# Designing a minibinder for an arginine-ringed tyrosine: a change-by-change walkthrough

The residue to look at first is a tyrosine on a strand of the target, an aromatic ring in a neighborhood crowded with arginines. A binder here has to satisfy both greasy and strongly positive surface. The target is a reverse transcriptase-like protein from the Terrabacteria group, and the sequence may be one domain of it. The binder is a 70-residue, three-helix minibinder.

Target sequence: MPDCLVFYVDAALDRYGRAGCGLAVFFQGRPLYTESFGFAHEGGSAQLEAHICAAALELAASRWPLYRVVVRTDCAPVVRSREPSSDSFRAAIDEVRARIRRGQRVVRYISRKANPAHDLAREGLKMFLRQGMEAAA

Starting binder sequence: NEEEEKEEEIREEIKEIVEETLLEYAAKNIDEEMIKDVIENAKVLFPDLKDDPEFVKLIIKVVNEVVASQ

Predicted structure:
Amino acid sequence: MPDCLVFYVDAALDRYGRAGCGLAVFFQGRPLYTESFGFAHEGGSAQLEAHICAAALELAASRWPLYRVVVRTDCAPVVRSREPSSDSFRAAIDEVRARIRRGQRVVRYISRKANPAHDLAREGLKMFLRQGMEAAA
Amino acid sequence: NEEEEKEEEIREEIKEIVEETLLEYAAKNIDEEMIKDVIENAKVLFPDLKDDPEFVKLIIKVVNEVVASQ
Repeated sequence: MPDCLVFYVDAALDRYGRAGCGLAVFFQGRPLYTESFGFAHEGGSAQLEAHICAAALELAASRWPLYRVVVRTDCAPVVRSREPSSDSFRAAIDEVRARIRRGQRVVRYISRKANPAHDLAREGLKMFLRQGMEAAA
Repeated sequence: NEEEEKEEEIREEIKEIVEETLLEYAAKNIDEEMIKDVIENAKVLFPDLKDDPEFVKLIIKVVNEVVASQ
């Protein structure tokens, strides 16, 4: 049986282009690593989710090249991604597709309620908002 | 025919979902939680079929076929 890592990813985006990203990595059901971070984002939420999925696939390929990896997202458009709705979303989806390797590194759907990265993404947004408030002081 | 080709495409996508689910859980058989996961992912890929009871029957048929081939 191949070893399997699961990368849970999520994003939060407000109406002012302030974003948070959450990542949780599990190995065989055990949590190994979590991260939250924030940043400014131009574009839609589906484009952002696609970029995060592509980044997770890239990280998996570079750090764990011999492991089977599943990236879980609650963004159905990224999972379905057959007819992109905009040029910017298409470009992000192309990055995801370029990094998928069936049987080794794939993207799969998870509901928002089951996604452990959801709270991490919101924490990343809060960290970004806090940093902006501190800089303005 | 077009209808047979489309059904085979759907069946192959479901098969891939089942195989990836077995690999993710390091399992040789599918339990209730894994079937829910398979069904949810299949409905995301084929949203036009999400309310069709024949689609769930097809999913279960493919699950049984893949498990039997282990």

That tyrosine is Tyr109. Around it are Arg68, Arg72 and Arg108 on strands, Arg80 on a helix, and Arg82 and Arg102 in loops. Between the charges lie smaller nonpolar patches: Cys4, Val6, Val70 and Val106 on strands, Ala76 and Val79 on helices.

The starting binder meets this surface with two helices. Helix 1 brings a row of acids: Glu9 and Glu13 pair with the target's Arg82, Glu16 with Arg102, and Glu24 with Arg72 and Arg108. In helix 2, Asp37 also pairs with Arg72 and Arg108, while Glu40, Asn41 and Val44 sit against Tyr109. All structures here, and every gain, loss or standstill, are computed estimates, not measurements.

Each variant below is built on the best design so far and compared with it.

## 1. L23A

The L23A variant is predicted to leave this binder better able to bind the target, so it becomes the best design so far. Position 23 is on helix 1, facing the target's strands. The original leucine lies against Arg68; the alanine that replaces it sits against Cys4 instead. A plausible reason is size: a smaller side chain may let the helix settle better against this part of the surface.

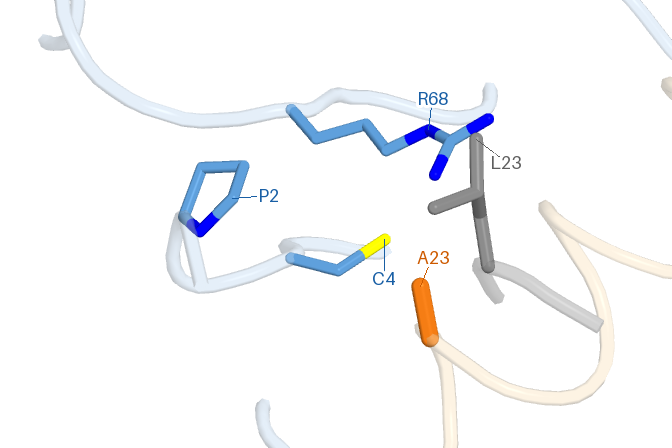
Close-up of L23A, with the old leucine in gray, the new alanine in orange and the target's Pro2, Cys4 and Arg68 in blue. The close-ups each come from a single predicted structure, whose polar contacts are dashed; the text goes by what most predictions agree on, which may be fewer bonds.

## 2. I14V

Once I14V is introduced, the binder becomes neither a tighter nor a weaker binder by prediction, and the best design so far stays as it is. Residue 14 is on helix 1 but has no steady contact with the target, as isoleucine or as valine. Losing one carbon from a nonpolar side chain away from the interface is a mild change. Elsewhere, the binder's Phe46 loses its contact with Arg82, with no predicted penalty overall.

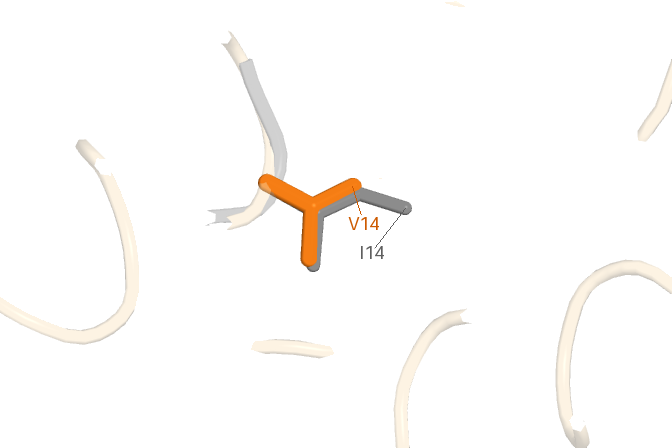
Close-up of I14V, where no target residue is close enough to be drawn.

## 3. I17D, E20V and F46D

The I17D, E20V, F46D variant shows greatly reduced predicted binding to the target, and none of its changes is kept. In the best design so far, Ile17 on helix 1 rests against Arg108, Glu20 one turn later pairs with Arg108 and touches Val70, and Phe46, in the loop after helix 2, covers part of Arg82. With all three replaced, the model no longer places the binder reliably, so the new contacts can't be read. Losing the acid at 20 probably hurts beside Arg108, but the three changes can't be separated.

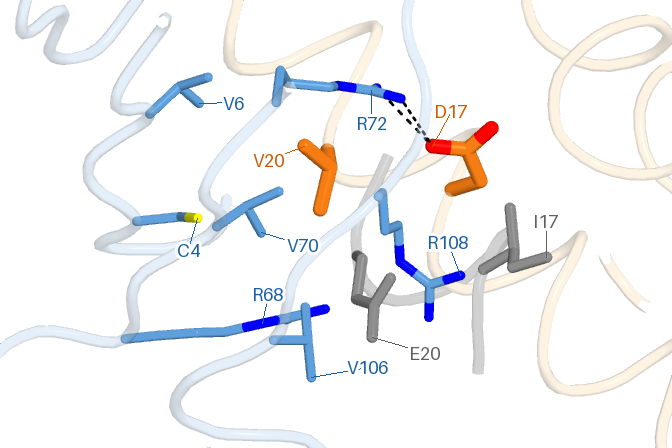
Close-up of I17D and E20V, with the target's Cys4, Val6, Arg68, Val70, Arg72, Val106 and Arg108.

## 4. E13Q, E20D and V44W

The E13Q, E20D, V44W variant is predicted to leave this binder far less able to bind the target, and it is set aside. Glu13 pairs with Arg102, and Glu20 with Arg108. On helix 2, Val44 nestles among Ala76, Val79 and Tyr109 while its backbone hydrogen-bonds to Arg80. The variant has no dependable modelled position. Tryptophan is much bulkier than valine and may not fit at 44, though E13Q also removes a charge and the blame can't be assigned.

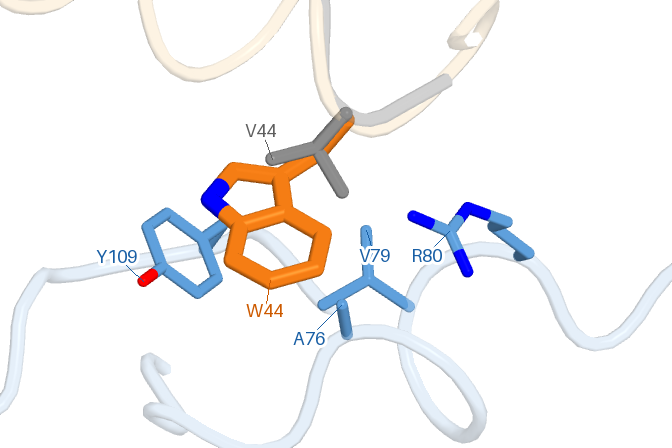
Close-up of V44W, the variant laid onto the earlier design's pose, with the target's Ala76, Val79, Arg80 and Tyr109.

## 5. E9W, A23I, F46Q and P47D

Once E9W, A23I, F46Q and P47D are introduced, the binder becomes a much weaker binder by prediction, and the best design so far stands. This time the interface can still be read. Residue 9 only grazes Arg82 both before and after. Ile23 leaves Cys4 and leans on Arg68, as the original leucine did. Gln46 loses Phe46's contact with Arg82, and Asp47 keeps only a trace of Pro47's contact with Arg80. Glu20 gives up its salt bridge with Arg108 and rests on Val106. That lost charge pairing is a likely contributor, but which change causes it is unclear.

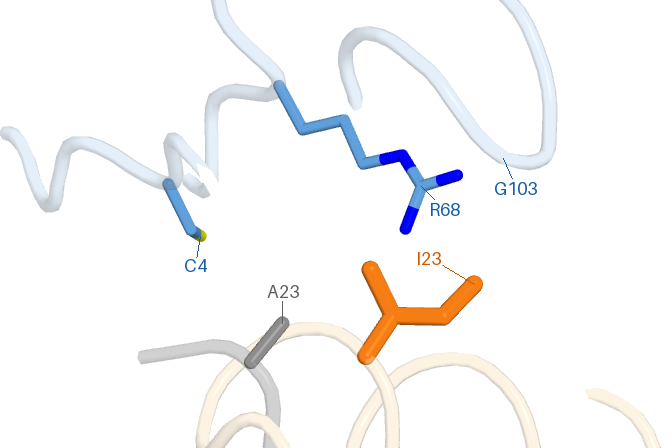
Close-up of A23I, with the target's Cys4, Arg68 and Gly103.

## 6. V44I

The V44I variant shows reduced predicted binding to the target, so valine stays at 44. The contacts don't explain this well. Isoleucine touches the same Ala76, Val79 and Tyr109, and its backbone keeps the hydrogen bond to Arg80. Phe46 loses Arg82, but the same loss accompanied the neutral I14V variant. The extra carbon may simply be a little too much for a space that valine already fills.

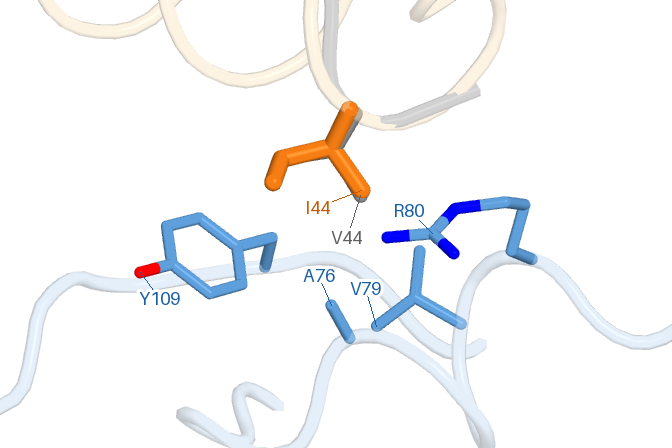
Close-up of V44I, with the target's Ala76, Val79, Arg80 and Tyr109.

## 7. I17T, V44D and L45Q

The I17T, V44D, L45Q variant is predicted to leave this binder far less able to bind the target, and it is dropped. All three positions lose nonpolar character: Ile17 against Arg108, Val44 in its spot by Tyr109, and Leu45 against Val79. The model finds no reliable position for the result. Putting polar or charged groups against Ala76 and Val79 is a poor chemical match, which probably matters here, though no single change can be held responsible.

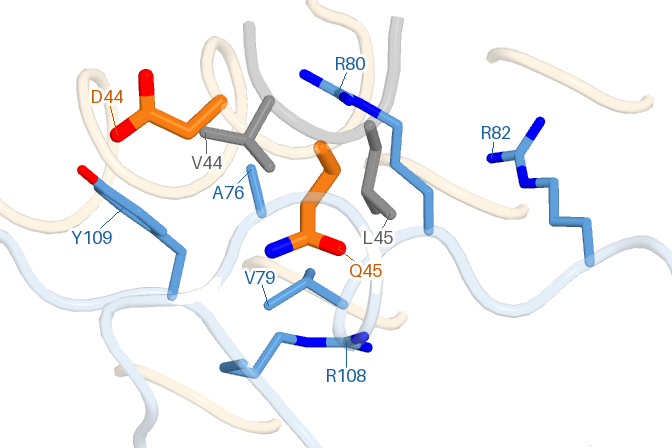
Close-up of V44D and L45Q, the variant laid onto the earlier design's pose, with the target's Ala76, Val79, Arg80, Arg82, Arg108 and Tyr109.

## 8. E20D

Once E20D is introduced, the binder becomes a tighter binder by prediction, and this is now the best design so far. The change keeps the negative charge on helix 1 but shortens the side chain. Glu20 pairs with Arg108 alone; Asp20 pairs with both Arg68 and Arg108 and still touches Val70. Nearby, Ala23 gains contact with Arg68, while Phe46 lets go of Arg82. Engaging two arginines with one acid is the likeliest source of the predicted gain.

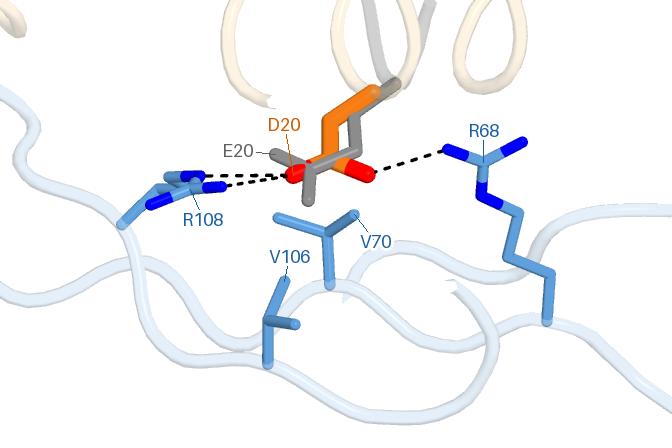
Close-up of E20D, with the target's Arg68, Val70, Val106 and Arg108.

## 9. E19L, I35L and E40L

The E19L, I35L, E40L variant shows reduced predicted binding to the target, and the best design so far is unchanged. Residue 19 has at most a marginal contact with Arg68, and residue 35, on helix 2, has none. Residue 40 lies against Tyr109 as glutamate and as leucine. The larger shifts are on helix 1: Glu16 and Ile17 lose Arg108, and Asp20 loses its salt bridge with Arg68, while Thr21 and Glu24 gain polar contacts with Arg108. This reshuffled charge network may be less favorable, but the contacts don't show which change is at fault.

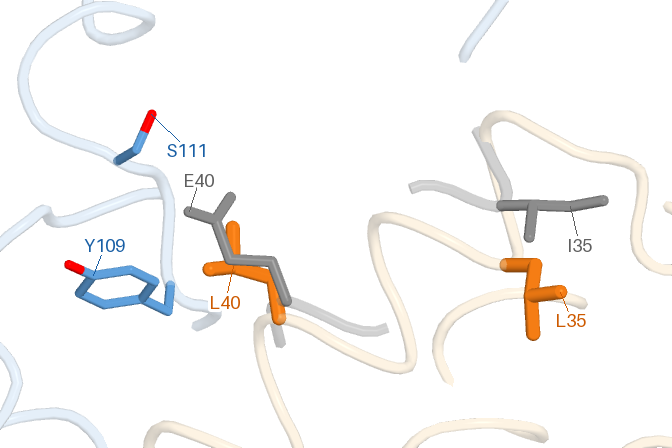
Close-up of I35L and E40L, with the target's Tyr109 and Ser111.

## 10. D37E

The D37E variant is predicted to leave this binder just as able to bind the target, so Asp37 remains. Position 37 is near the start of helix 2, and either acid forms a salt bridge with Arg72. Keeping the charge appears to be enough. Two nonpolar contacts disappear, Glu24 with Val70 and Leu45 with Val79, without a predicted cost overall.

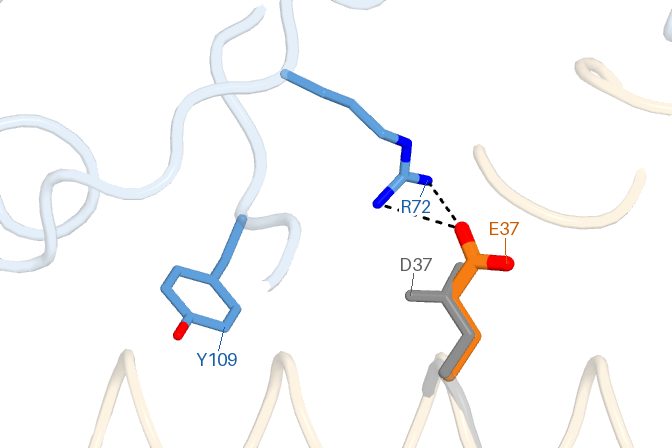
Close-up of D37E, with the target's Arg72 and Tyr109.

## 11. I14V, Y25H, I35L and E40L

Once I14V, Y25H, I35L and E40L are introduced together, the binder becomes a tighter binder by prediction, and all four changes are carried forward. Residues 14 and 35 don't touch the target before or after. Tyr25, near the end of helix 1, gives up a contact with Gly29 when it becomes histidine. Leu40 still sits against Tyr109, now as an uncharged side chain better matched to an aromatic ring. Asn41 gains contact with Arg108, while Glu16 loses its pairing there, Asp20 leaves Val70 and Ala26 leaves Gln28.

The contacts are a mixed ledger, so the gain belongs to the group. I35L and E40L also appear in the weaker E19L combination, which rules out calling either a sure improvement.

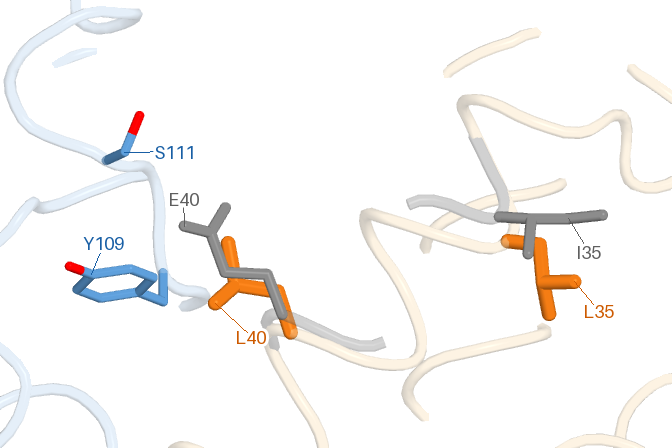
Close-up of I35L and E40L, with the target's Tyr109 and Ser111.

## 12. E16Q, D20K, D37E and A42L

The E16Q, D20K, D37E, A42L variant shows greatly reduced predicted binding to the target, and it goes no further. Glu16 pairs with Arg102, Asp20 with Arg68 and Arg108, and Asp37 with Arg72; Ala42 has no steady target contact. Afterward, no trustworthy interface is modelled. The probable problem is charge: a lysine at 20 faces two arginines it should repel, and E16Q removes another negative charge. D37E is neutral alone in an earlier background, but the individual effects here remain unknown.

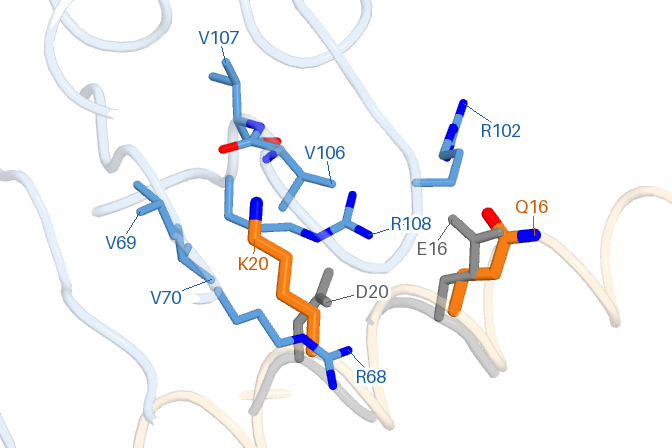
Close-up of E16Q and D20K, the variant laid onto the earlier design's pose, with the target's Arg68, Val69, Val70, Arg102, Val106, Val107 and Arg108.

## 13. V44F

The V44F variant is predicted to leave this binder less able to bind the target, so valine is retained again. Phenylalanine still reaches Ala76, Val79 and Tyr109 and adds contact with Arg80, yet the backbone hydrogen bond to Arg80 is gone. Leu45 loses Val79, and Ala23 loses Arg68. Glu16 gains salt bridges with Arg68 and Arg108 but no longer rests against Arg102. The larger ring may disturb a close fit, so more surface at 44 doesn't translate into better predicted binding.

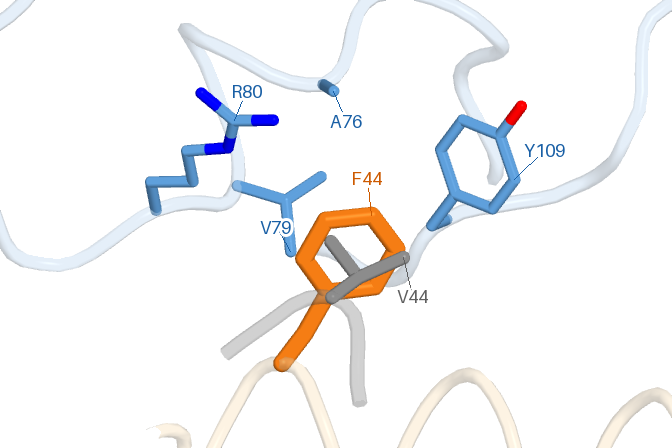
Close-up of V44F, with the target's Ala76, Val79, Arg80 and Tyr109.

## 14. E19L

Once E19L is introduced by itself, the binder becomes neither a tighter nor a weaker binder by prediction, and Glu19 stays. On helix 1, both glutamate and leucine only brush Arg68. With so little contact to begin with, even losing a charge seems to make no difference.

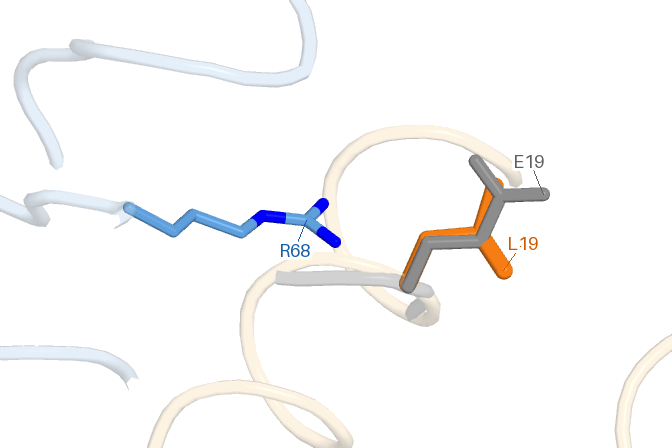
Close-up of E19L, with the target's Arg68.

## 15. E19R, E24K and N41F

The E19R, E24K, N41F variant shows greatly reduced predicted binding to the target, and the best design so far is kept. Glu24 normally pairs with Arg72 and touches Val6. Asn41 uses its side chain to hydrogen-bond to the backbone of Tyr109 and also rests against Tyr109 and Arg108. In the variant, the binder docks differently: Lys24 ends up near Arg68, positive against positive, and Phe41 lies among Cys4, Arg68, Val69, Val70 and Gly103. Reversing charge on an arginine-rich surface is the likely trouble, though N41F also removes a polar contact, and the changes aren't tested separately.

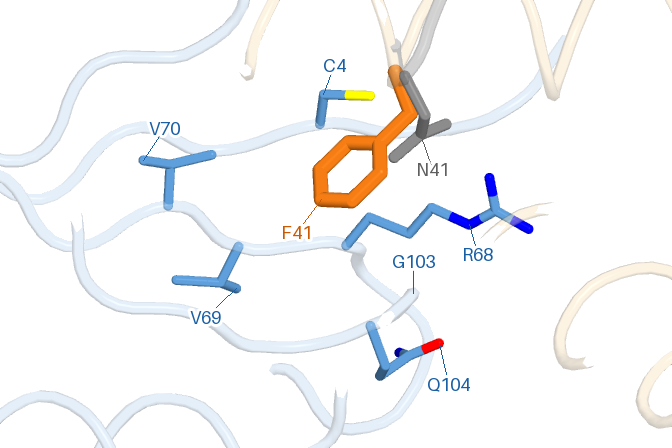
Close-up of N41F, the old binder laid onto the new pose, with the target's Cys4, Arg68, Val69, Val70, Gly103 and Gln104.

## 16. D48E

The D48E variant is predicted to leave this binder just as able to bind the target, and Asp48 stays. This loop residue has no steady target contact in either form, and its charge is unchanged. Ala26 regains contact with Gln28, but that alone brings no predicted benefit.

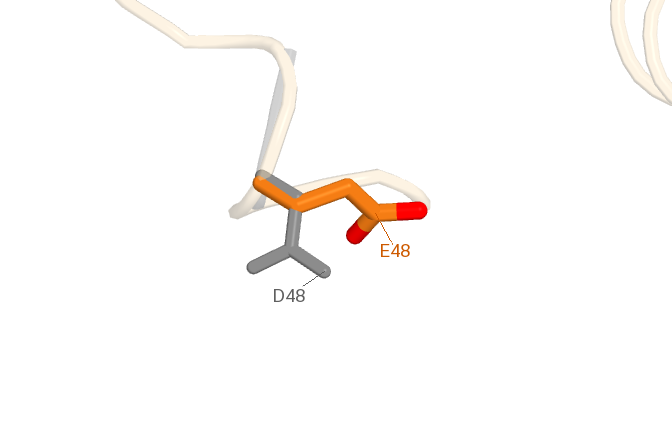
Close-up of D48E, where no target residue is close enough to be drawn.

## 17. E8K

Once E8K is introduced, the binder becomes neither a tighter nor a weaker binder by prediction, so Glu8 is kept. Residue 8 is at the start of helix 1 and makes no steady target contact as either glutamate or lysine. A full charge reversal is apparently tolerable here, presumably because the side chain is outside the contact surface.

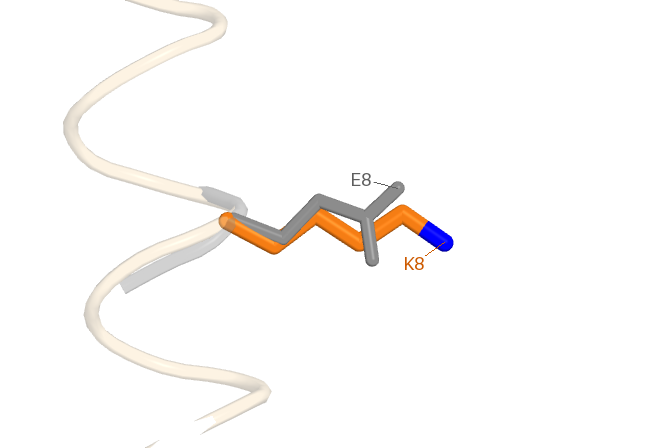
Close-up of E8K, where no target residue is close enough to be drawn.

## 18. T21V, V38I and I59V

The T21V, V38I, I59V variant shows improved predicted binding to the target, and its three changes join the best design so far. Thr21 on helix 1 has no steady contact; Val21 just reaches Arg72. Residue 38 on helix 2 and residue 59 on helix 3 touch nothing on the target in either form. Ala26 gains Gln28 and Asn41 loses Arg108. These contacts don't explain the gain. Subtle effects on how the helices pack together are possible, but the three changes can't be ranked.

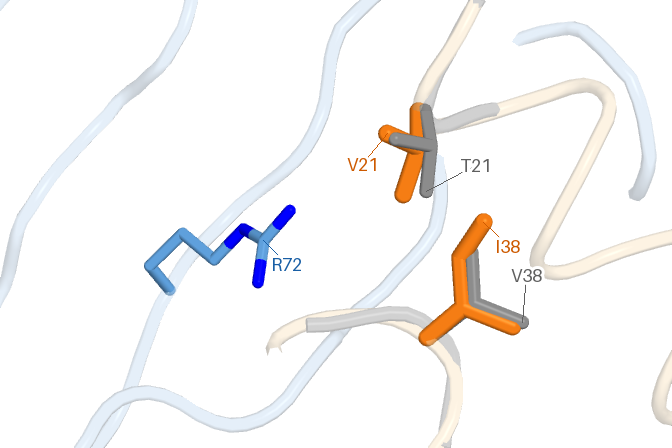
Close-up of T21V and V38I, with the target's Arg72.

## 19. S69A

The S69A variant is predicted to leave this binder just as able to bind the target, and Ser69 remains. This residue is near the end of helix 3, without steady target contact before or after. Removing a small polar group there gives the interface nothing to respond to.

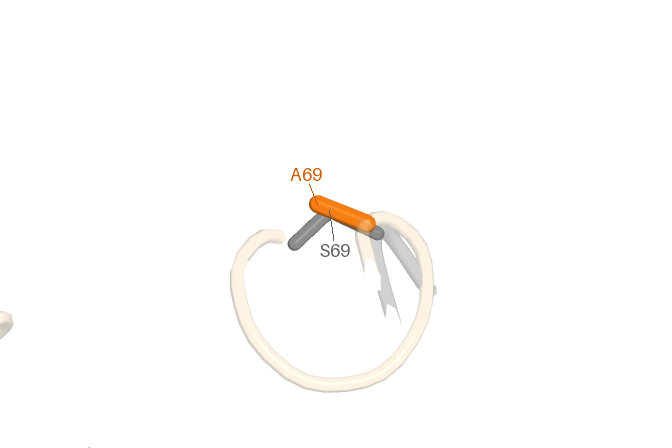
Close-up of S69A, where no target residue is close enough to be drawn.

## The overall best design

The best design overall is the T21V, V38I, I59V variant, which also carries L23A, E20D, I14V, Y25H, I35L and E40L. It is predicted to bind far better than the starting design, and its modelled interface is a confident one.

Final binder sequence: NEEEEKEEEIREEVKEIVEDVLAEHAAKNIDEEMLKDIILNAKVLFPDLKDDPEFVKLVIKVVNEVVASQ

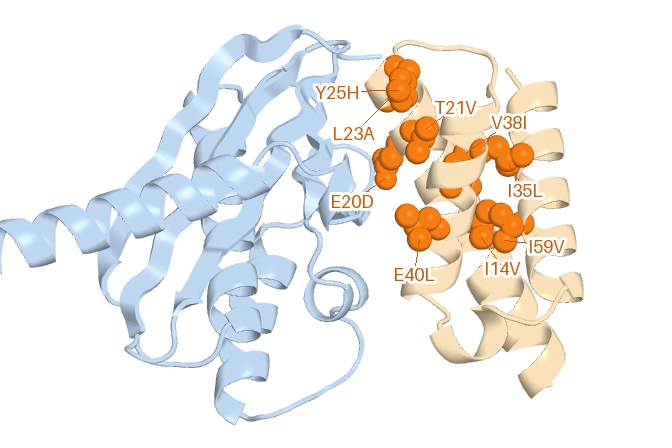
The whole final complex, with the target in pale blue, the binder in pale orange and the side chains that differ from the start as orange spheres.

## What this target wants from a binder

The predictions favor a row of acids on helix 1 facing the arginines. In the final model, Glu9 pairs with Arg82, Glu13 and Glu16 with Arg102, Asp20 with Arg68 and Arg108, and Glu24 with Arg72. Asp37 on helix 2 also pairs with Arg72. Position 20 has the clearest evidence: aspartate alone improves on glutamate, while valine and lysine appear only in combinations that fare far worse. At 37, either acid seems to serve. Avoid positive charge at 20 and 24, with the caveat that lysine is never tested alone at either.

The second requirement is a compact nonpolar contact. Valine is the favored residue at 44, beside Ala76, Val79 and Tyr109. Isoleucine and phenylalanine are each predicted to be worse on their own, and tryptophan and aspartate occur only in failed combinations. At 23, alanine beats leucine directly, and isoleucine appears only in a much weaker group, so small looks preferable.

Other contact positions carry more doubt. Ile17 and Leu45 look worth keeping nonpolar, Asn41 worth keeping for its hydrogen bond to the backbone of Tyr109, and Pro47 for its contact with Arg80, but their replacements are tested only in groups. Leucine at 40 suits Tyr109, yet it appears in both a better and a worse combination.

Away from the surface, positions 8, 14, 48 and 69 tolerate the single changes tried, as does 19 at its edge. The predictions therefore favor protecting the acids and the small nonpolar contacts first, and treating gains from distant changes as real possibilities that the contacts alone can't explain.